Mutating a minibinder against a TRM5/TYW2-type methyltransferase

The target is a SAM-dependent methyltransferase TRM5/TYW2-type domain-containing protein.

Target sequence: MGERPLAKVLKDKLTGDEMELIPRSYDIIGSREKAVAVIEIPEGLESKKILIAEAVMKMNKNVRSVLNKISGRKGVFRLEDLELLIGDKNTEVIHKEYGYLIKLDPQKVFFSPRELTERQRIANQVKSGETVLIMFSGSMPYGIAIAKRQPLVKKIYGVEINPEAHEYAKENVMKNKLSHKFTLINDDVRKVCTEMEKVDRIVMPYSVGAYQYLDSAFSCIKSGGTIHFYHISPEEDMFSEAESFVRSIAGDFERKIEILNRVKVLPFGTRYFKICLDVKVLG

Starting binder sequence: KLSPAEIERLQTAVLDEIELALIEADTDEARAAIKQQHQASREAQKRYRAGGSLADFVRVVQEQLDKAKRFMSPSSAREVQRLLDELRRQ

Backbone model:
């Protein structure tokens, strides 16, 4: 693990107590041509937030705006409240990862650049001829990763309730020349799952509260299909709660399951992790 | 008036906020209290989905909030209350 570069830039400008509060990391979203930084500045550094934002921009020449996260993901659209600290009010960027492009505005659509490895791990599991549902598709990063890695995927359904995210998803599948692989639906996934064909694979890229949609997932997964279920879990006994949710819902649907993989995806807060269970539905 | 789908989304937002408060809790006492709040609120939603009344959901979740709010950040407690108030108007 490298040093805290932001802390080094600021060391002569903050007190010792303030230095302990400097965020360990921040997200960069975009490309070499234009990027936006997203940082979470703790209350104890509020009086220094512009100083910190200036340091971030100085360290990253392609960053045109610095946004401060002032709340977690909230509301029906699961968006973070973001405060523009400095830079261009237009925060729309084109993010590049693994050779594909994701256009988004971080103020309008949630996107985590830190999940790139997880997107590839899911994509590597998709077989030729599968139909796939992405619940909570956002700007479509998981779907695009899948279609790029498995060009023989039959169909990807993307369901997203946020109309601005849905429009970005439409643009992104077009931009990557993948429109023919996708059916994009701007609606509530609970409604869509009652009306759509059953699928071979479901990706639930939604962390806090995803368990509340497991019944929708089980209602539209084929026998022999796979569900990728994400959960926010404490470090201690990391997979137990997520397994309990899946087994309870599977029991309600009278379905047998097998847990294929238990994956630690990313840290979440100080004592929690985002995890994934890859769940095979047997019958 | 909200549609049944919109009501369910607000109930989901209530449960999400409580789960976030649980993740943010920094003592064993707070974690235990908010975990109980979360479990009881989930059961109230389950009863609602099985045909129970919205008023019963709101009553149970309000009681749980009142018990647990001293362990929650003020902003989290306010957001849960705001969502409950909107549901109560239905």
């Amino acid at each position: 693990m490298g040093e805290r570069p932001l802390a080094k830039v600021l060391k002569d400008k903050l007190t010792g107590d303030e230095m302990e509060l400097i965020p360990r990391s921040y997200d960069i979203i975009g490309s070499r041509e234009k990027a936006v930084a997203v940082i979470e500045i703790p209350e104890g550094l509020e009086s220094k937030k512009i100083l910190i934002a200036e340091a971030v921009m100085k360290m990253n020449k392609n960053v045109r705006s610095v946004l401060n996260k002032i709340s977690g993901r909230k509301g029906v659209f699961r968006l973070e409240d973001l405060e523009l600290l400095i830079g261009d009010k237009n925060t729309e960027v084109i993010h590049k990862e693994y050779g594909y492009l994701i256009k988004l505005d971080p103020q309008k659509v949630f996107f985590s650049p830190r999940e790139l490895t997880e997107r590839q791990r899911i994509a590597n599991q998709v077989k030729s001829g599968e139909t796939v549902l992405i619940m909570f598709s956002g700007s479509m990063p998981y779907g695009i990763a899948i279609a790029k890695r498995q060009p023989l995927v039959k169909k990807i359904y993307g369901v997203e309730i946020n109309p601005e995210a849905h429009e970005y998803a439409k643009e992104n599948v077009m931009k990557n020349k993948l429109s023919h692989k996708f059916t994009l639906i701007n609606d509530d996934v609970r409604k869509v799952c009652t009306e759509m064909e059953k699928v071979d694979r479901i990706v639930m890229p939604y962390s806090v509260g995803a368990y509340q949609y497991l019944d929708s997932a089980f209602s539209c997964i084929k026998s022999g299909g796979t569900i990728h279920f994400y959960h926010i879990s404490p470090e201690e006994d990391m997979f137990s709660e997520a397994e309990s949710f899946v087994r309870s819902i599977a029991g309600d649907f009278e379905r047998k399951i097998e847990i294929l993989n238990r994956v630690k995806v990313l840290p979440f807060g100080t004592r929690y992790f985002k995890i994934c269970l890859d769940v095979k539905v047997l019958g | 008036k909200l549609s049944p789908a919109e009501i369910e989304r607000l109930q989901t937002a209530v449960l999400d906020e409580i789960e976030l408060a649980l993740i943010e809790a920094d003592t064993d006492e707070a974690r235990a209290a908010i975990k109980q709040q979360h479990q009881a609120s989930r059961e109230a939603q389950k009863r609602y989905r099985a045909g129970g009344s919205l008023a019963d959901f709101v009553r149970v979740v309000q009681e749980q909030l009142d018990k647990a709010k001293r362990f929650m950040s003020p902003s989290s407690a306010r957001e849960v209350q705001r969502l409950l108030d909107e549901l109560r108007r239905q």

All structures and binding effects described here come from computation rather than measurement.

Variant 1. The starting design is the first parent, meaning the best design so far. E17W places tryptophan in its first helix, replacing a glutamate that forms a salt bridge with K74 in a target loop. Predicted binding after E17W is far worse than that of the parent. The model cannot place this variant reliably on the target, so its contacts are unknown. A likely cause is that a bulky, neutral ring cannot stand in for a negative charge beside the target's lysine. The binder keeps E17.

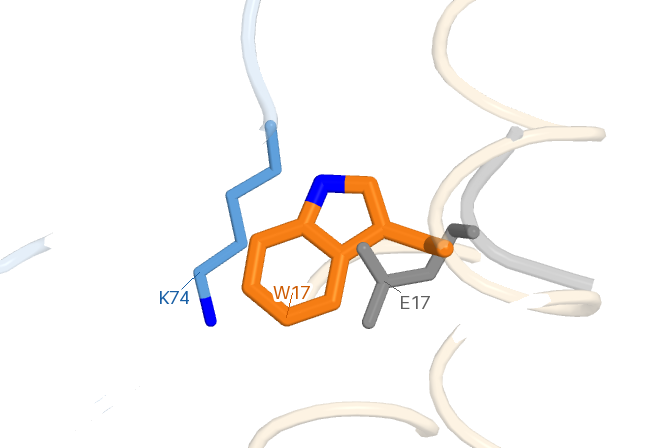
Close-up of E17W and target K74, with the old side chain in gray, the new one in orange and the target residue in blue. Only one of the repeated predictions is pictured each time, with dashes for its possible hydrogen bonds; the discussion ignores those that don't recur across predictions.

Variant 2. R49W changes an arginine in the binder's second helix that pairs with target D215 but also lies near the positive charge of target R190. In terms of predicted binding, the R49W variant is essentially unchanged. The tryptophan only grazes target R190, Q212 and D215. Removing the arginine takes away both an attraction and a repulsion, and these effects may roughly cancel. The mutation is not carried forward.

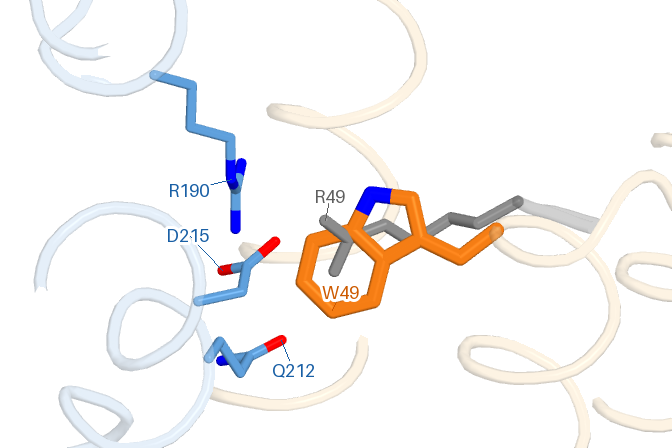
Close-up of R49W with target R190, Q212 and D215.

Variant 3. T12E puts glutamate in the binder's first helix, where threonine hydrogen-bonds to target R190 and rests against target Q212 and Y213. The model says T12E greatly weakens the interface with the target. No trustworthy bound arrangement emerges. An acid beside an arginine can look attractive, but glutamate is longer than threonine and costlier to take out of water, so it may not suit this close-fitting site. The binder keeps T12.

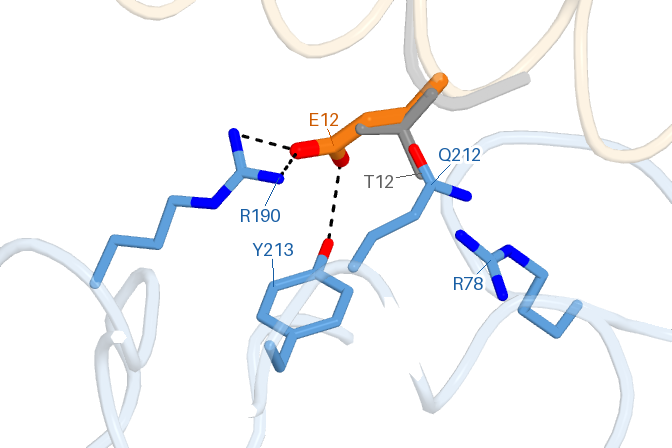
Close-up of T12E with target R78, R190, Q212 and Y213.

Variant 4. S76K swaps serine for lysine in the binder's fourth helix, at a position with no lasting contact with the target. The S76K variant is expected to bind the target more tightly than the parent. The lysine finds no regular partner on the target either, so the contacts do not explain the gain. Lysine generally favors helices more than serine does, which might help the binder hold its shape. This variant becomes the parent.

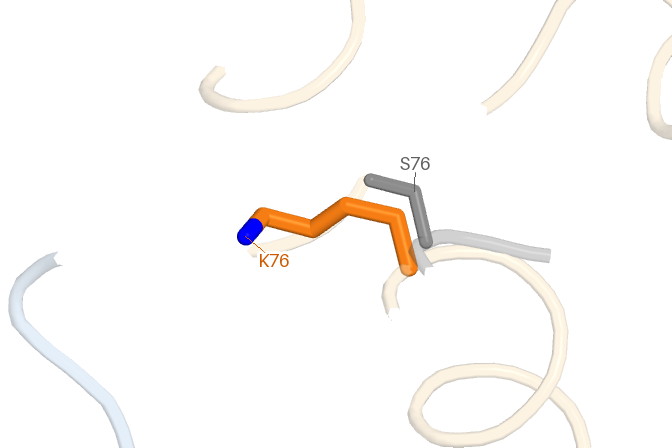
Close-up of S76K, with no target residue near enough to be drawn.

Variant 5. D26G removes an aspartate side chain from the loop between the binder's first two helices, where it does not consistently touch the target. Computed binding after D26G is better than that of the parent. Glycine also stays clear of the target, so any explanation is indirect. It can adopt backbone angles that are difficult for other residues, and it may ease the turn between the two helices. The new parent carries S76K and D26G.

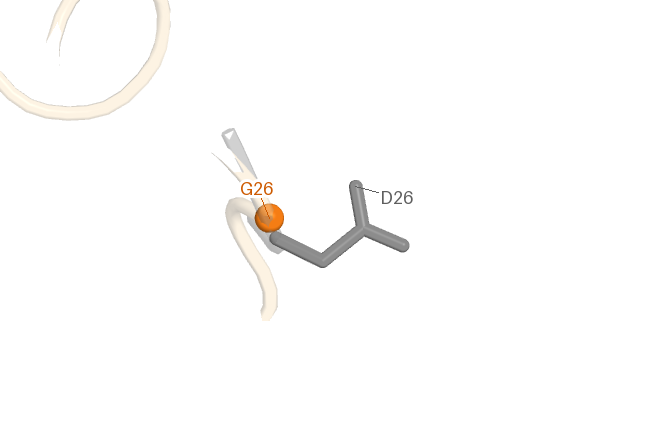
Close-up of D26G, with no target residue near enough to be drawn.

Variant 6. Q45R introduces arginine in the binder's second helix, replacing a glutamine that hydrogen-bonds to target Q212. Binding-wise, the Q45R variant is predicted to be improved. The arginine preserves that hydrogen bond, although it brings a positive charge near target R190. Elsewhere, binder E19 gains a hydrogen bond to target Y211, and binder E17 and L20 settle against target K74 and G72, respectively. The benefit may therefore come from better seating of the first helix, which could outweigh the local repulsion. Q45R joins S76K and D26G in the parent.

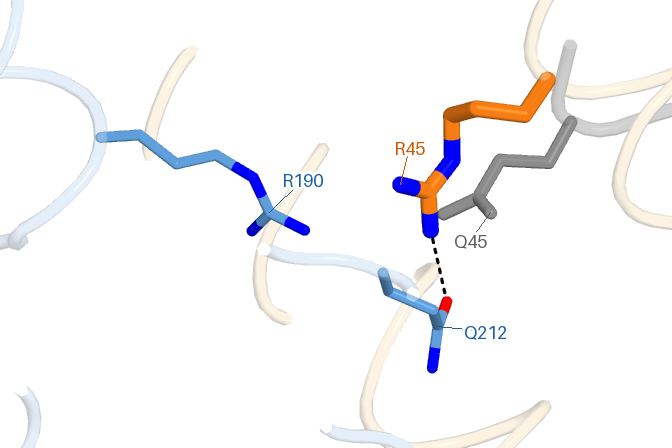
Close-up of Q45R with target R190 and Q212.

Variant 7. R42A trims an arginine in the binder's second helix that, in the parent, hydrogen-bonds to target S248 and forms a salt bridge with target D252. According to the model, R42A leaves the interface about as strong as before. The alanine lies against target Y211 and F245. Binder D16 and I34 pick up contacts with target V208 and P234, respectively, and binder H38 hydrogen-bonds to target E241. In exchange, binder E19 loses its bond to target Y211 and binder I23 leaves target V208. These shifts may offset one another, and the salt bridge may have contributed little to begin with. The parent keeps R42.

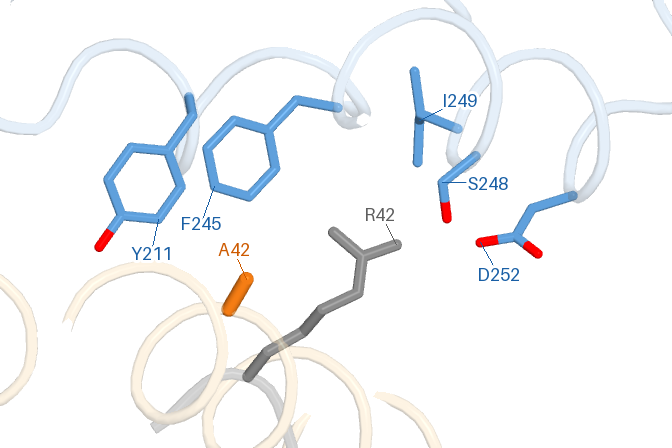
Close-up of R42A with target Y211, F245, S248, I249 and D252.

Variant 8. R9Y substitutes tyrosine for an arginine in the binder's first helix that lies against target I161 and D188 and forms a salt bridge with the latter. The R9Y variant is expected to bind the target far less tightly than the parent. The ring still touches both residues and also reaches target V76, but the salt bridge is gone. The contacts that binder E17, E19 and L20 gained with Q45R disappear too, although binder H38 adds a hydrogen bond to target E241. Packing alone seems unable to replace a positive charge facing target D188. The mutation is discarded.

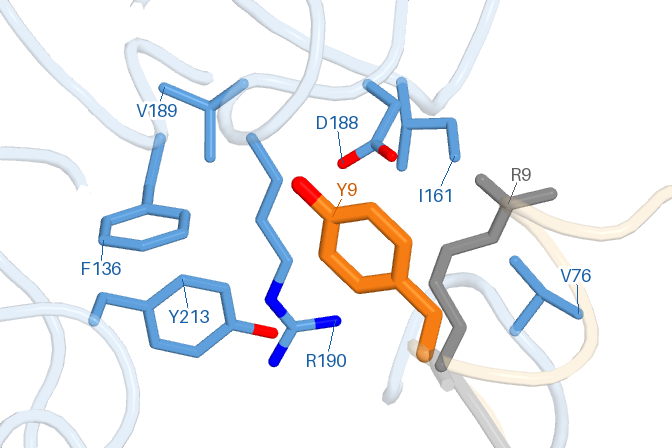
Close-up of R9Y with nearby target residues, including V76, I161 and D188.

Variant 9. E24D shortens a glutamate near the end of the binder's first helix that only brushes target G72. Modelled binding after E24D is worse than that of the parent. The aspartate has no persistent contact with the target. Binder L20 shifts from target G72 to target V208, while binder I23 loses its contact with that valine. Because the charge is unchanged, the cost may reflect aspartate's shorter reach or its weaker preference for helices. The parent keeps E24.

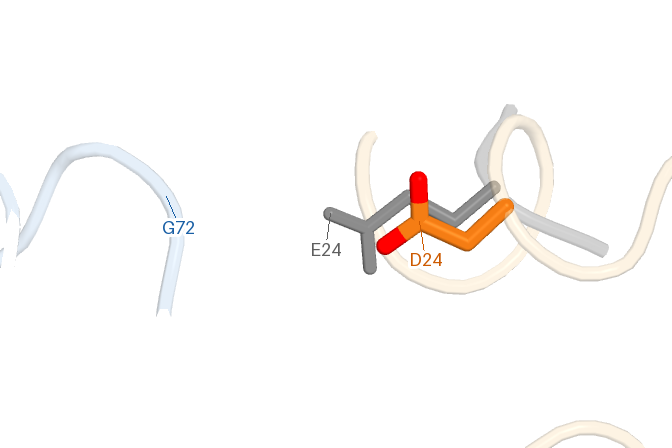
Close-up of E24D with target G72.

Variant 10. E19A cuts back a glutamate in the binder's first helix that rests on target V208 and hydrogen-bonds to target Y211. In predicted binding, the E19A variant is impaired. Alanine no longer engages the target, and binder I23 also comes off target V208. New contacts from binder D16 to target V208 and from binder H38 to target E241 apparently do not compensate. The position probably needs a side chain long enough to reach the target surface. The mutation is not kept.

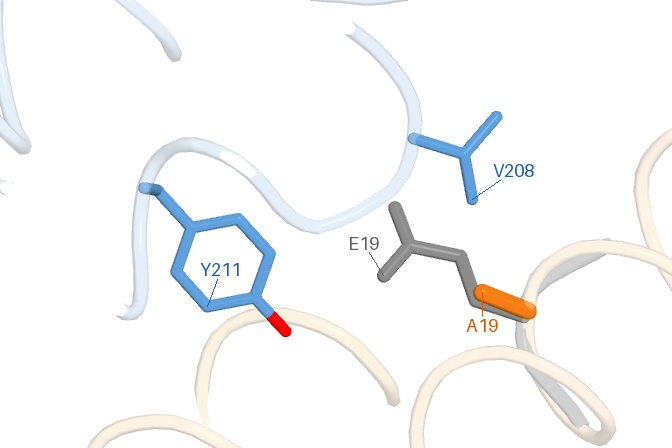
Close-up of E19A with target V208 and Y211.

Variant 11. K46R exchanges one positive side chain for another in the binder's second helix, where the lysine has no stable partner on the target. The model says K46R leaves the interface with the target intact, with no clear gain or loss. The arginine finds no partner either, so the swap probably changes little that the target can sense. The parent keeps K46.

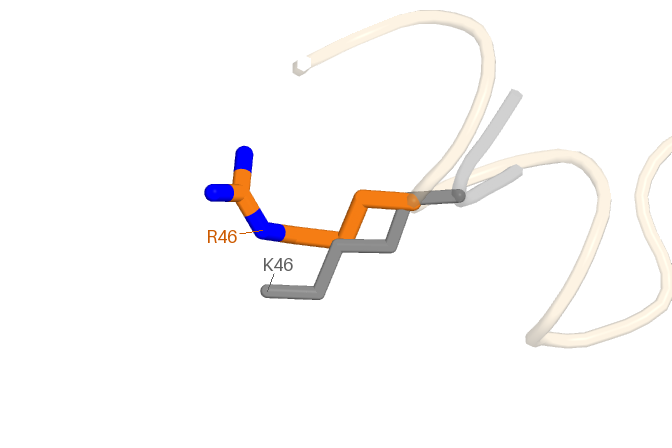
Close-up of K46R, with no target residue near enough to be drawn.

Variant 12. E19W puts tryptophan in place of the binder glutamate that contacts target V208 and Y211. By prediction, the E19W variant should bind the target much less tightly than the parent. The ring spreads across target V208, Y211, H231 and I232 without the old hydrogen bond. Around it, binder D16 and L20 move onto target V208, binder L20 leaves target G72, binder I23 leaves target V208, and binder E17 pairs with target R78. Tryptophan may be too large to fit without displacing the helix, so touching more of the target need not help. The parent stays as it is.

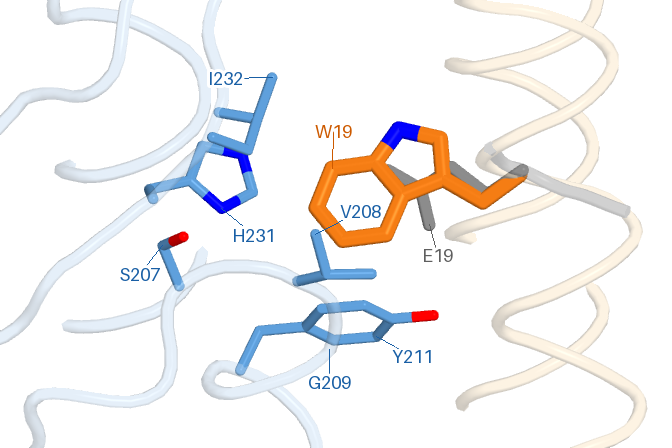
Close-up of E19W with nearby target residues, including V208, Y211, H231 and I232.

Variant 13. H38V replaces a histidine in the binder's second helix that nestles against the aromatic rings of target Y211 and F245. The model indicates that H38V severely weakens the interface with the target. Valine retains the contact with target F245 but no longer reaches target Y211. A short, branched side chain probably cannot span this surface as the flat histidine ring does, and it may also sit less comfortably in a helix. The parent keeps H38.

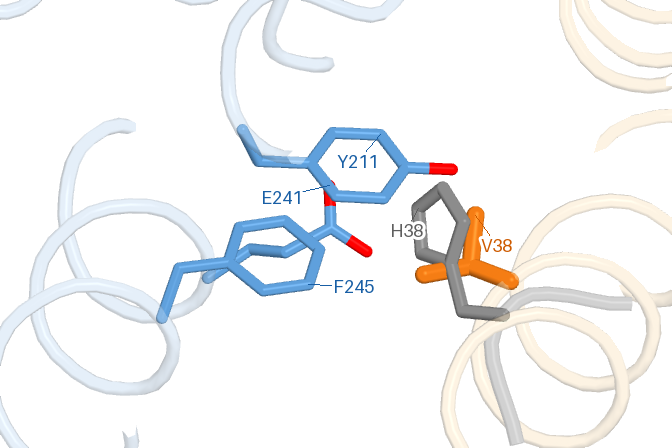
Close-up of H38V with target Y211, E241 and F245.

Variant 14. E19Y places tyrosine where the binder's glutamate leans on target V208 and hydrogen-bonds to target Y211. Binding-wise, the E19Y variant is computed to be strongly impaired. Tyrosine touches both residues and hydrogen-bonds to the backbone of target I232, while binder H38 gains a bond to target E241. As with tryptophan, binder L20 moves from target G72 to target V208, and binder I23 loses that valine. Making room for the ring and its hydroxyl may push the helix out of its preferred position, at a cost the new bonds do not repay. The mutation is dropped.

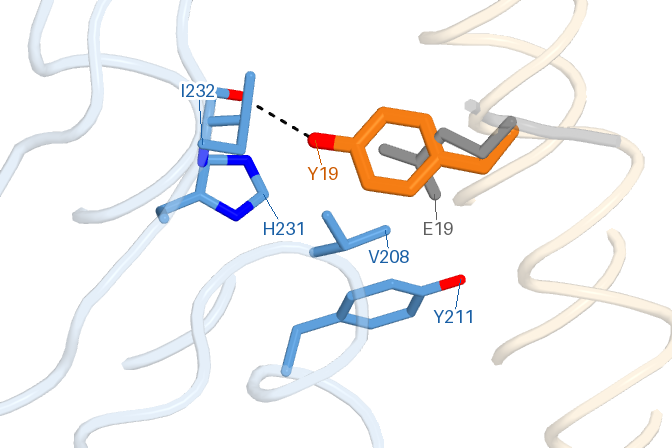
Close-up of E19Y with target V208, Y211, H231 and I232.

Variant 15. E19F replaces the same binder glutamate, which contacts target V208 and Y211, with phenylalanine. The model says E19F leaves the strength of the interface about the same. The ring sits against target V208 and I232. Binder I23 again loses target V208, but binder L20 stays on target G72. Further along, binder R9 gains target V76, and binder T12 trades its contacts with target R190 and Q212 for packing against target Y206 and a hydrogen bond to target Y213. Nonpolar contact may make up for the glutamate's lost hydrogen bond, and the comparison suggests that tyrosine's hydroxyl and tryptophan's extra bulk are what fit poorly. With no clear gain, the parent keeps E19.

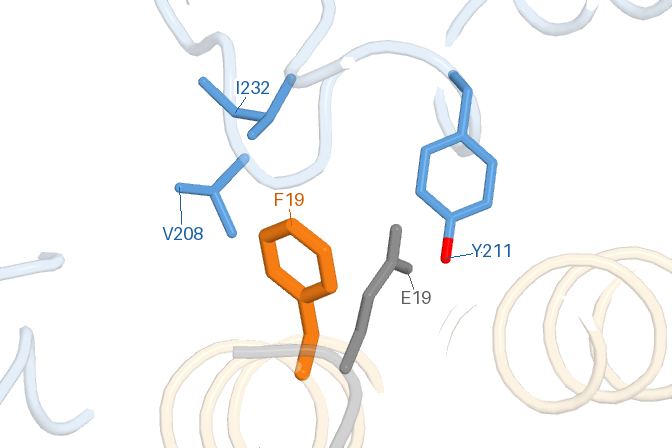
Close-up of E19F with target V208, Y211 and I232.

The best design overall is variant 6, which carries D26G, Q45R and S76K. It is predicted to bind far better than the starting design, and its interface is modelled with confidence.

Final binder sequence: KLSPAEIERLQTAVLDEIELALIEAGTDEARAAIKQQHQASREARKRYRAGGSLADFVRVVQEQLDKAKRFMSPSKAREVQRLLDELRRQ

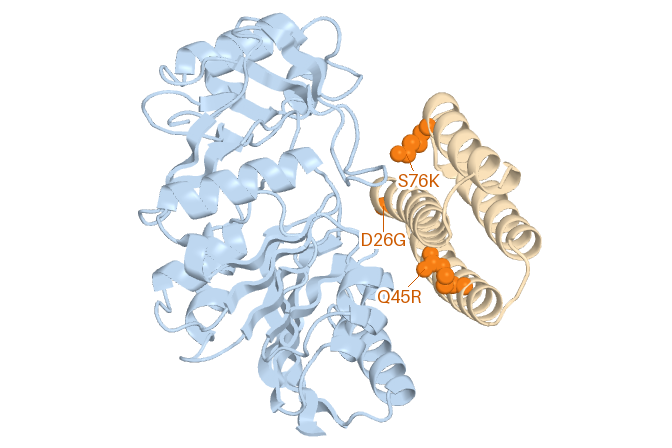
The whole final complex, with the target in pale blue, the binder in pale orange and the side chains that differ from the start as orange spheres.

Against this target, the predictions favor a first helix that matches local charges and fits closely. Binder position 9 prefers a positive side chain facing target D188, position 17 an acid near target K74, and position 12 a small polar residue beside target R190, Q212 and Y213. Binder position 19 does best with glutamate or phenylalanine against target V208, and position 24 with glutamate rather than aspartate. In the final model, binder E8 and D16 also pair with target R190 and R78, respectively, and binder L20 and I23 cover a largely nonpolar patch around target F268, though no variant tests these positions.

On the binder's second helix, the predictions favor histidine at position 38 against target Y211 and F245, and arginine at position 45 by target Q212, while positions 42, 46 and 49 tolerate the substitutions tried. Binder G26 and K76 are favored without consistently touching the target. The changes predicted to be most worth avoiding are replacing the charges at binder positions 9 and 17 with aromatic rings, putting a longer acid at 12, shrinking 19 to alanine or 38 to valine, and crowding 19 with tyrosine or tryptophan.